The target is the glutathione-dependent formaldehyde-activating enzyme from Legionella israelensis.

Target sequence: MSSPIDGQCLCKKVQYKLHAEPKAVGCCYCKSCQIKSGSDHIVYLAFEHDAVTLEGEIKWYTSIGDSGLLKQHGFCPECGANLFAKPEHWSHLLIVYAGSLIDSSNYAPKTNLCVKDAPKWSCMNESLISFEGNPG

Starting minibinder: GPRALRRRLVRLLRQLGALDPAEAAFIEDMARREGLLDAETPDEIARAQRVAAALRRQVDELERERRQ

Structure prediction before any mutation:
Amino acid sequence: MSSPIDGQCLCKKVQYKLHAEPKAVGCCYCKSCQIKSGSDHIVYLAFEHDAVTLEGEIKWYTSIGDSGLLKQHGFCPECGANLFAKPEHWSHLLIVYAGSLIDSSNYAPKTNLCVKDAPKWSCMNESLISFEGNPG
Amino acid sequence: GPRALRRRLVRLLRQLGALDPAEAAFIEDMARREGLLDAETPDEIARAQRVAAALRRQVDELERERRQ
Repeated sequence: MSSPIDGQCLCKKVQYKLHAEPKAVGCCYCKSCQIKSGSDHIVYLAFEHDAVTLEGEIKWYTSIGDSGLLKQHGFCPECGANLFAKPEHWSHLLIVYAGSLIDSSNYAPKTNLCVKDAPKWSCMNESLISFEGNPG
Repeated sequence: GPRALRRRLVRLLRQLGALDPAEAAFIEDMARREGLLDAETPDEIARAQRVAAALRRQVDELERERRQ
């Protein structure tokens, strides 16, 4: 056993390690993130693909984003936890959802994306750098 | 005016780039996609001013963390 794992799904069958700092940390309020999370947003960390080592089975679902670009959604097929995304507009990055981190205390979102889609009941931190949309 | 706002945004992005280059590159890309570096209409100018203010806060926070 080398180093401890950094994140996992609910049933712990999918586990991952992080080997670098994220390229971006933010909140995304787009409609697909709302549907996937059952919430008003998802907090994401963006990594280069080789910064993340995965173990376990991940199932991928492909959707079409607002721009017409594709987005792949990675989840545990056993427990359903949403863990990852691979958006076409960030094809060099793997998106990791912060809720799957065992310890997220050293990360903080720097931006809000897709604030135009945020529901009125959202409790958004409006002091963050905010954009109407996202790159896709 | 708009030229001053553009110069302020560019300066703040450069300052952020010295502290967190990856985040700065992402934020600059988003600002360009939303036309904030070339803001012309009153709504665009207001949004660019809000982004500049939020950028200022982020740069100040990161500079404080480095000194601590």

Every structure and binding effect described here is computed, not measured.

Q: The binder's Phe26 touches target Trp90 and Leu113, its Ile27 touches target Thr111 and Ile129, and its Glu34 hydrogen-bonds to the target backbone at Glu132 and Gly133. Would Phe26Tyr + Ile27Leu + Glu34Asp help or hurt the interaction?

A: Hurt badly, by prediction, so the starting design remains our baseline. No reliable binding pose emerges. Each mutation looks conservative, and this variant cannot separate their effects.

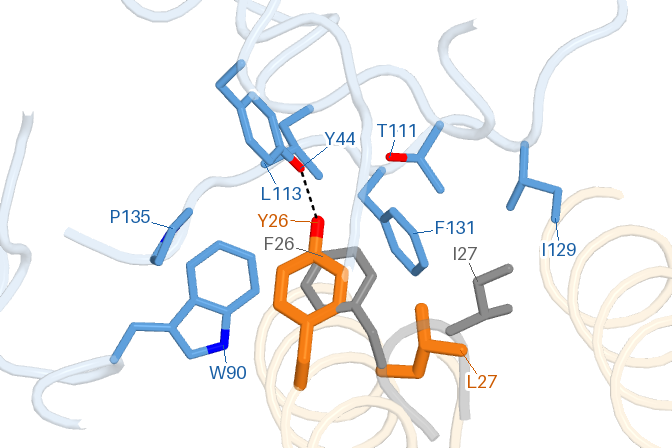
Phe26Tyr and Ile27Leu near target Trp90, Leu113 and Ile129, with old side chains gray, new ones orange and target residues blue. Dashes in these pictures mark polar contacts in a single prediction; the text counts only contacts that most of the models share.

Q: Leu55, in the binder's third helix, rests against target Ile129. How does Leu55Pro look for binding?

A: Very poor; predicted binding deteriorates sharply, with no dependable pose. Proline lacks a backbone amide hydrogen and probably disrupts the helix.

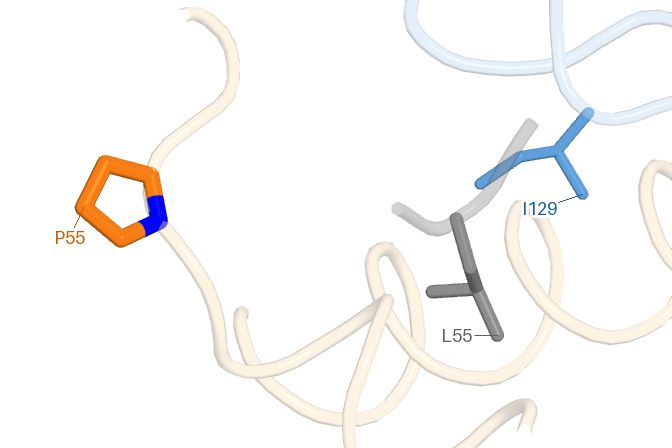
Leu55Pro, overlaid on the baseline pose, beside target Ile129.

Q: In the binder's second helix, Glu23 meets target Ala24, Val25 and Lys110, Ile27 meets target Thr111 and Ile129, and Met30 lies across target Phe131, Asn134 and Pro135. Is Glu23Phe + Ile27Val + Met30Gln a better binder than the baseline?

A: No, it is predicted to be poorer. Phe23 reaches target Lys110, Thr111 and Ile129 but loses glutamate's hydrogen bond to the Val25 backbone. Val27 keeps only Ile129, and Gln30 only Phe131. Losing that bond or methionine's broad packing may be the cost.

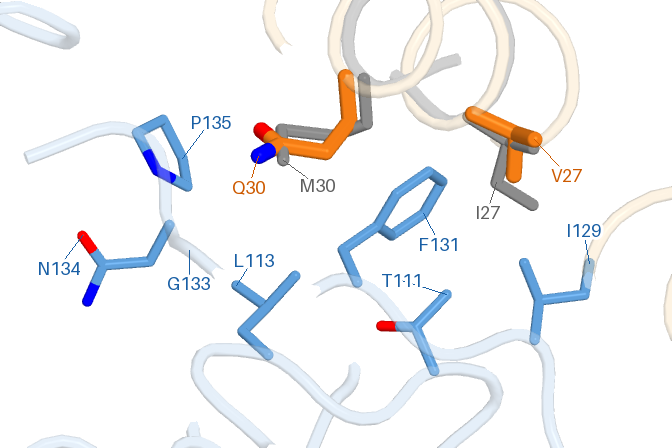
Met30Gln and Ile27Val near target Thr111, Ile129, Phe131 and Pro135.

Q: Binder Glu34 leans on target Phe131 while bonding to the backbone of Glu132 and Gly133. Does binding get worse or better with Glu34Asp alone?

A: Much worse, the prediction says. Yet Asp34 keeps those contacts. Elsewhere, binder Asp29 and Met30 gain contact with target Trp90, while binder Arg57 loses its packing against target Ser127. The contacts do not readily explain the drop; perhaps the shorter side chain reaches the backbone only by straining the fit.

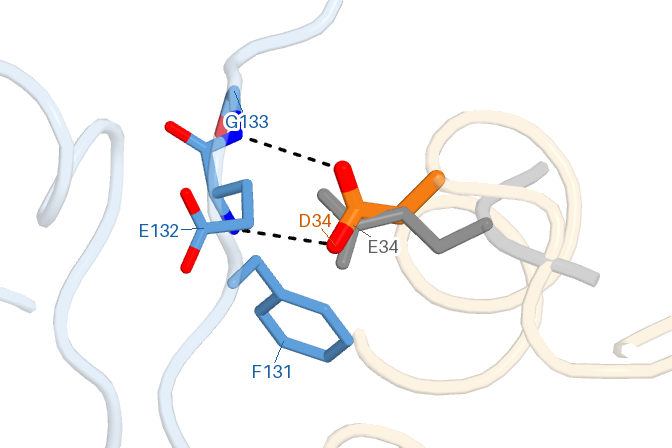
Glu34Asp beside target Phe131, Glu132 and Gly133.

Q: Binder Met30 and the loop residue Leu36 both touch target Phe131, and binder Ala54 touches target Ile129. Would you estimate that Met30Gln + Leu36Tyr + Ala54Val improves, impairs or maintains binding?

A: It is expected to impair it severely. Gln30 and Tyr36 form hydrogen bonds to the target backbone, and Val54 adds target Leu128. However, binder Phe26 loses target Leu113, and binder Glu34 loses target Phe131. The new bonds may not repay the disturbed packing.

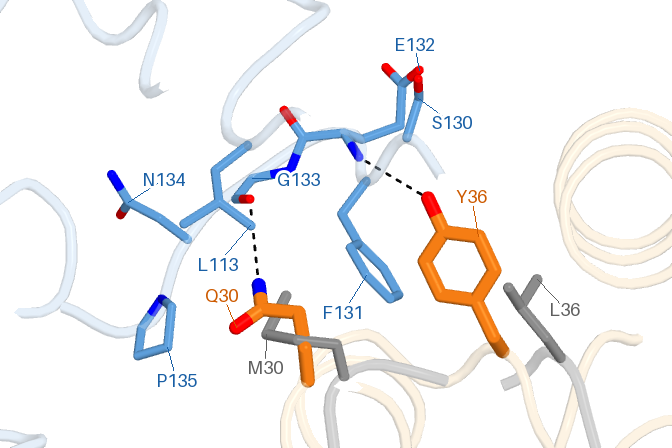
Met30Gln and Leu36Tyr near target Leu113, Phe131, Glu132 and Gly133.

Q: Binder Glu23 bonds to the target's Val25 backbone, while binder Leu36 and Leu55 contact target Phe131 and Ile129, respectively. Verdict on Glu23Val + Leu36Pro + Leu55Ile?

A: Strongly detrimental, as modelled, with no credible pose. Valine cannot make glutamate's hydrogen bond, and proline may reshape the loop, but no single mutation can be blamed.

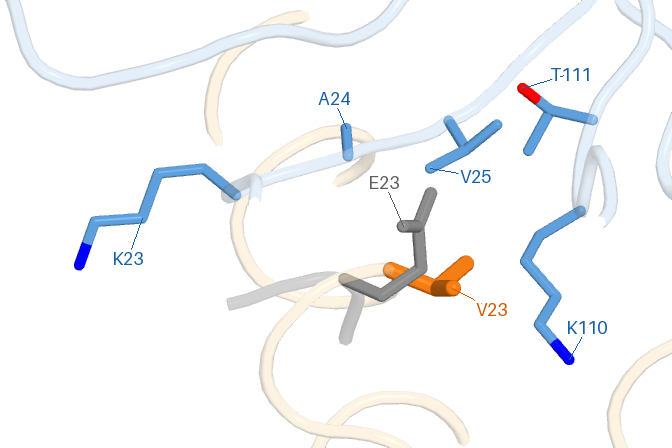
Glu23Val near target Ala24, Val25 and Lys110.

Q: Binder Ile27 sits against target Thr111 and Ile129. Would Ile27Val alone help or hurt?

A: Help, by prediction, and this variant becomes the baseline. Val27 keeps Ile129 but gives up Thr111, and binder Glu23 stops touching target Ala24. Lost contacts do not explain a gain, though the smaller hydrophobic side chain may seat more comfortably. The earlier decline with Glu23Phe + Ile27Val + Met30Gln therefore probably involves the other mutations.

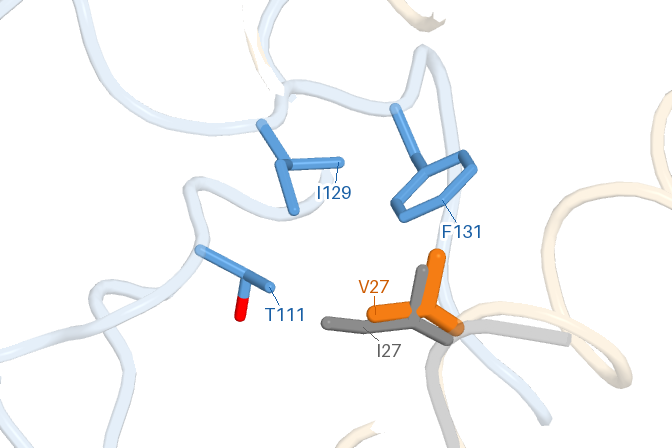
Ile27Val among target Thr111, Ile129 and Phe131.

Q: On the binder, Pro2 has no lasting target contact, Ala22 grazes target Lys23, and Arg47 lies against target Glu132. How does Pro2Val + Ala22Trp + Arg47Gln look?

A: Very poor; computed binding falls steeply. The binder shifts, Val2 and Trp22 find no steady partner, and Gln47 only brushes target His89. Binder Arg33, Leu36 and Gln58 lose contacts too. Removing a positive charge beside Glu132 may contribute, although that change is not isolated.

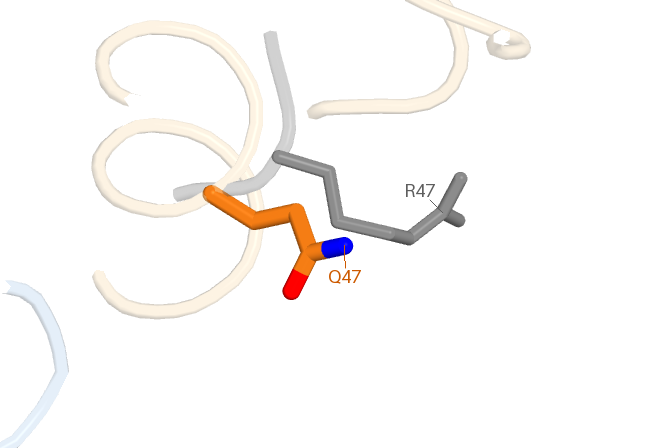
Arg47Gln, with the baseline binder overlaid on the variant's pose.

Q: Binder Arg33 touches target Pro135, while binder Ala54 and Leu55 share target Ile129. Is Arg33Ala + Ala54Phe + Leu55Lys a better binder than the baseline?

A: No, it is predicted to be far poorer, and its placement is uncertain. Bulk and charge beside hydrophobic Ile129 are plausible causes, as is trimming the side chain that reaches Pro135.

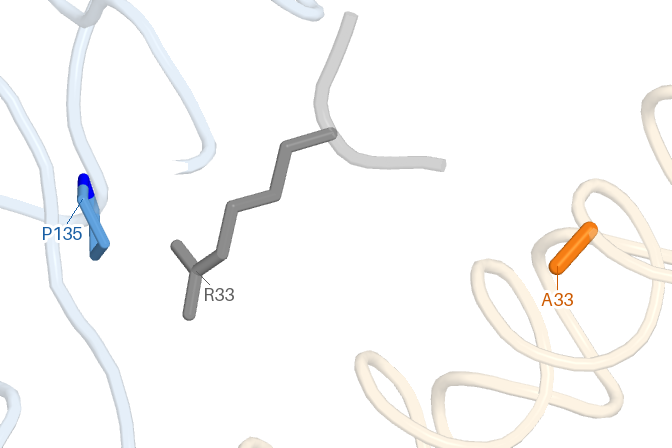
Arg33Ala, overlaid on the baseline pose, beside target Pro135.

Q: Binder Leu36 nestles against the ring of target Phe131. Does binding get worse or better with Leu36Lys?

A: Much worse, according to the computation, which finds no convincing pose. A charged side chain probably suits this nonpolar contact poorly.

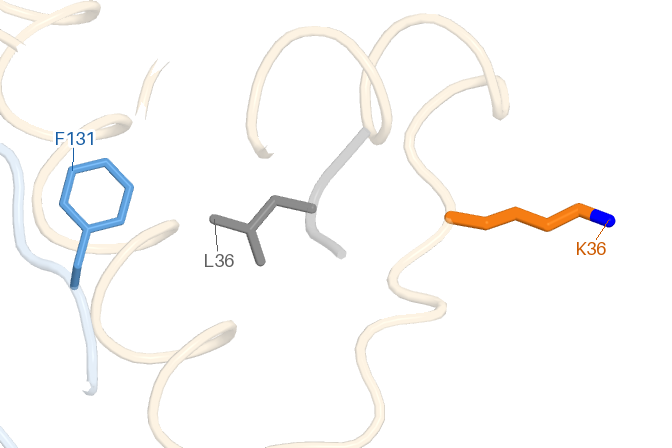
Leu36Lys, overlaid on the baseline pose, beside target Phe131.

Q: Consider an uncharged replacement for the same leucine, next to target Phe131. Does Leu36Gln improve, impair or maintain binding?

A: It is expected to impair it greatly, again without a trustworthy pose. Charge thus seems not to be the whole problem: the position appears to need leucine's hydrophobic character or shape.

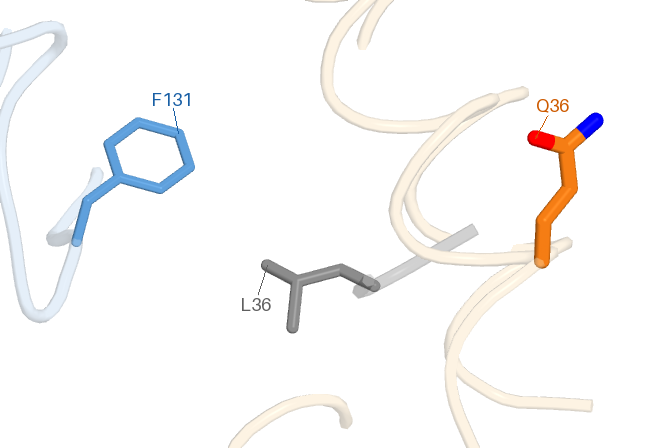
Leu36Gln, overlaid on the baseline pose, beside target Phe131.

Q: Binder Ala22 and Ala31 just skim target Lys23 and Phe131, respectively, and binder Val27 contacts target Ile129. Verdict on Ala22His + Val27Ile + Ala31Val?

A: About neutral in predicted binding, so the baseline keeps Val27. His22 hydrogen-bonds to Lys23, Ile27 regains target Thr111, and Val31 settles against Phe131. Binder Gln58, though, loses its bond to the target's Lys110 backbone. The gains may merely offset that loss and the return to isoleucine.

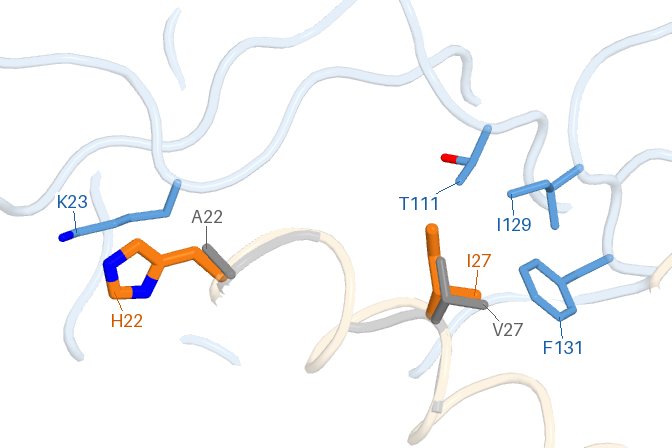
Val27Ile and Ala22His with target Lys23, Thr111, Ile129 and Phe131.

Q: Val10 and Gly17, in the binder's first helix, make no persistent target contact, and binder Ala22 grazes target Lys23. Would Val10Arg + Gly17Ala + Ala22Trp help or hurt?

A: Help, as modelled, and all three join Val27 in the baseline. Trp22 spreads over target Lys23, Ala24 and Trp90, while binder Glu23 lets go of target Lys110. Arg10 and Ala17 stay off the interface. The large ring may bury more surface, and the other two may steady their helix. Credit cannot be assigned, especially as Trp22 finds no such seat in Pro2Val + Ala22Trp + Arg47Gln.

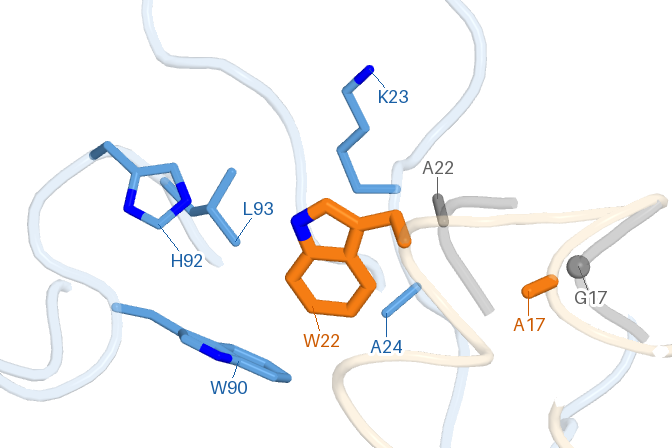
Ala22Trp and Gly17Ala, shown with target Lys23, Ala24 and Trp90.

Q: Binder Leu55 still rests on target Ile129. How does Leu55Phe look for binding?

A: Very poor; predicted binding drops far below the baseline. Phe55 also touches Ile129, so the contacts offer no explanation. The rigid ring may simply fit less well than leucine.

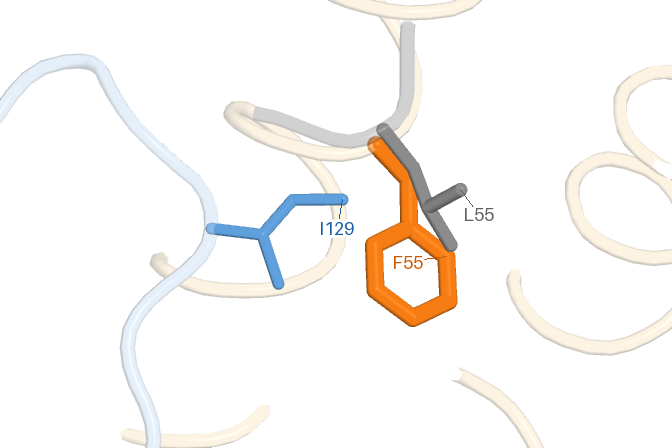
Leu55Phe beside target Ile129.

Q: The binder's Glu40, in a loop, and its Ile45 and Arg66, in the third helix, have no stable target partners. Is Glu40Asp + Ile45Val + Arg66Ala a better binder than the baseline?

A: No, it is computed to be far poorer, with no well-defined pose. Direct contacts cannot account for this; an effect on the binder's own fold is possible.

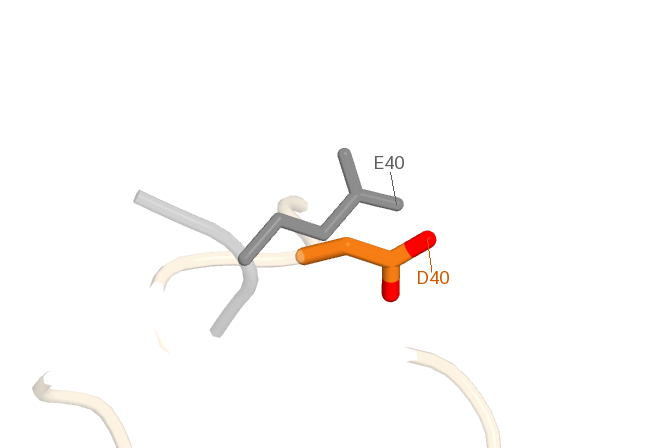
Glu40Asp, overlaid on the baseline pose.

Q: Binder Ala31 skims target Phe131, binder Glu34 bonds to the target backbone at Glu132 and Gly133, and binder Arg57 does so at Ser127. Does binding get worse or better with Ala31Ile + Glu34Asn + Arg57Gln?

A: Much worse, by prediction. Ile31 presses against Phe131, but Asn34 loses the bond to Glu132, Gln57 scarcely reaches Ser127, and binder Trp22 leaves target Trp90. The lost backbone hydrogen bonds plausibly outweigh the added packing.

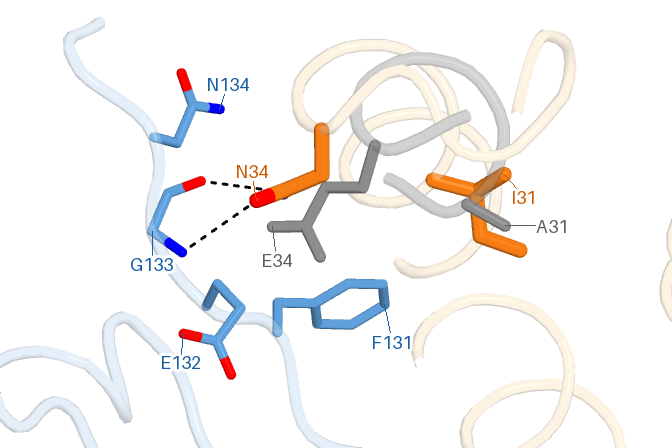
Glu34Asn and Ala31Ile near target Phe131, Glu132, Gly133 and Asn134.

The best design overall carries Val10Arg + Gly17Ala + Ala22Trp + Ile27Val. It is predicted to bind better than the starting design, with a confidently modelled interface.

Final sequence: GPRALRRRLRRLLRQLAALDPWEAAFVEDMARREGLLDAETPDEIARAQRVAAALRRQVDELERERRQ

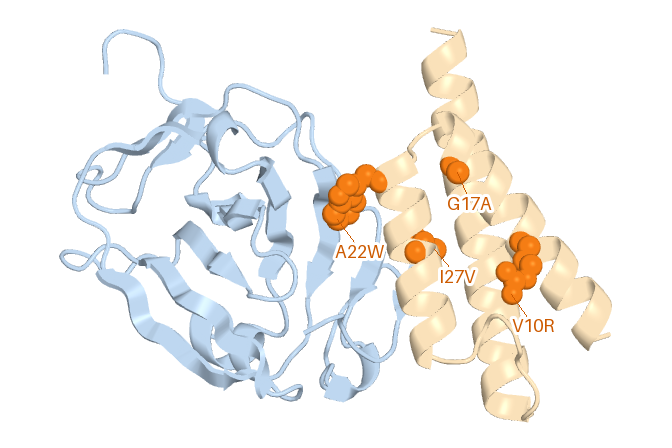
The final complex, with the target pale blue, the binder pale orange and side chains that differ from the start as orange spheres.

What does this target want from a binder? The predictions favor closely fitted nonpolar side chains around target Ile129 and Phe131. On the binder, that means valine over isoleucine at 27 and leucine at 36 and 55, with Met30 and Ala54 retained. Binder Phe26 and Trp22 supply aromatic contacts to target Trp90, though neither is tested alone.

They also favor long polar side chains that reach the target's backbone, most clearly binder Glu34 at target Glu132 and Gly133. Binder Arg57 and Gln58 bond likewise to target Ser127 and Lys110, and binder Arg47 sits by target Glu132, but their individual worth is less certain.

The changes to avoid, on these predictions, are lysine or glutamine at binder position 36, proline or phenylalanine at 55, and a shorter side chain at 34. Extra contacts do not guarantee better computed binding, and mutations away from the interface are not automatically safe.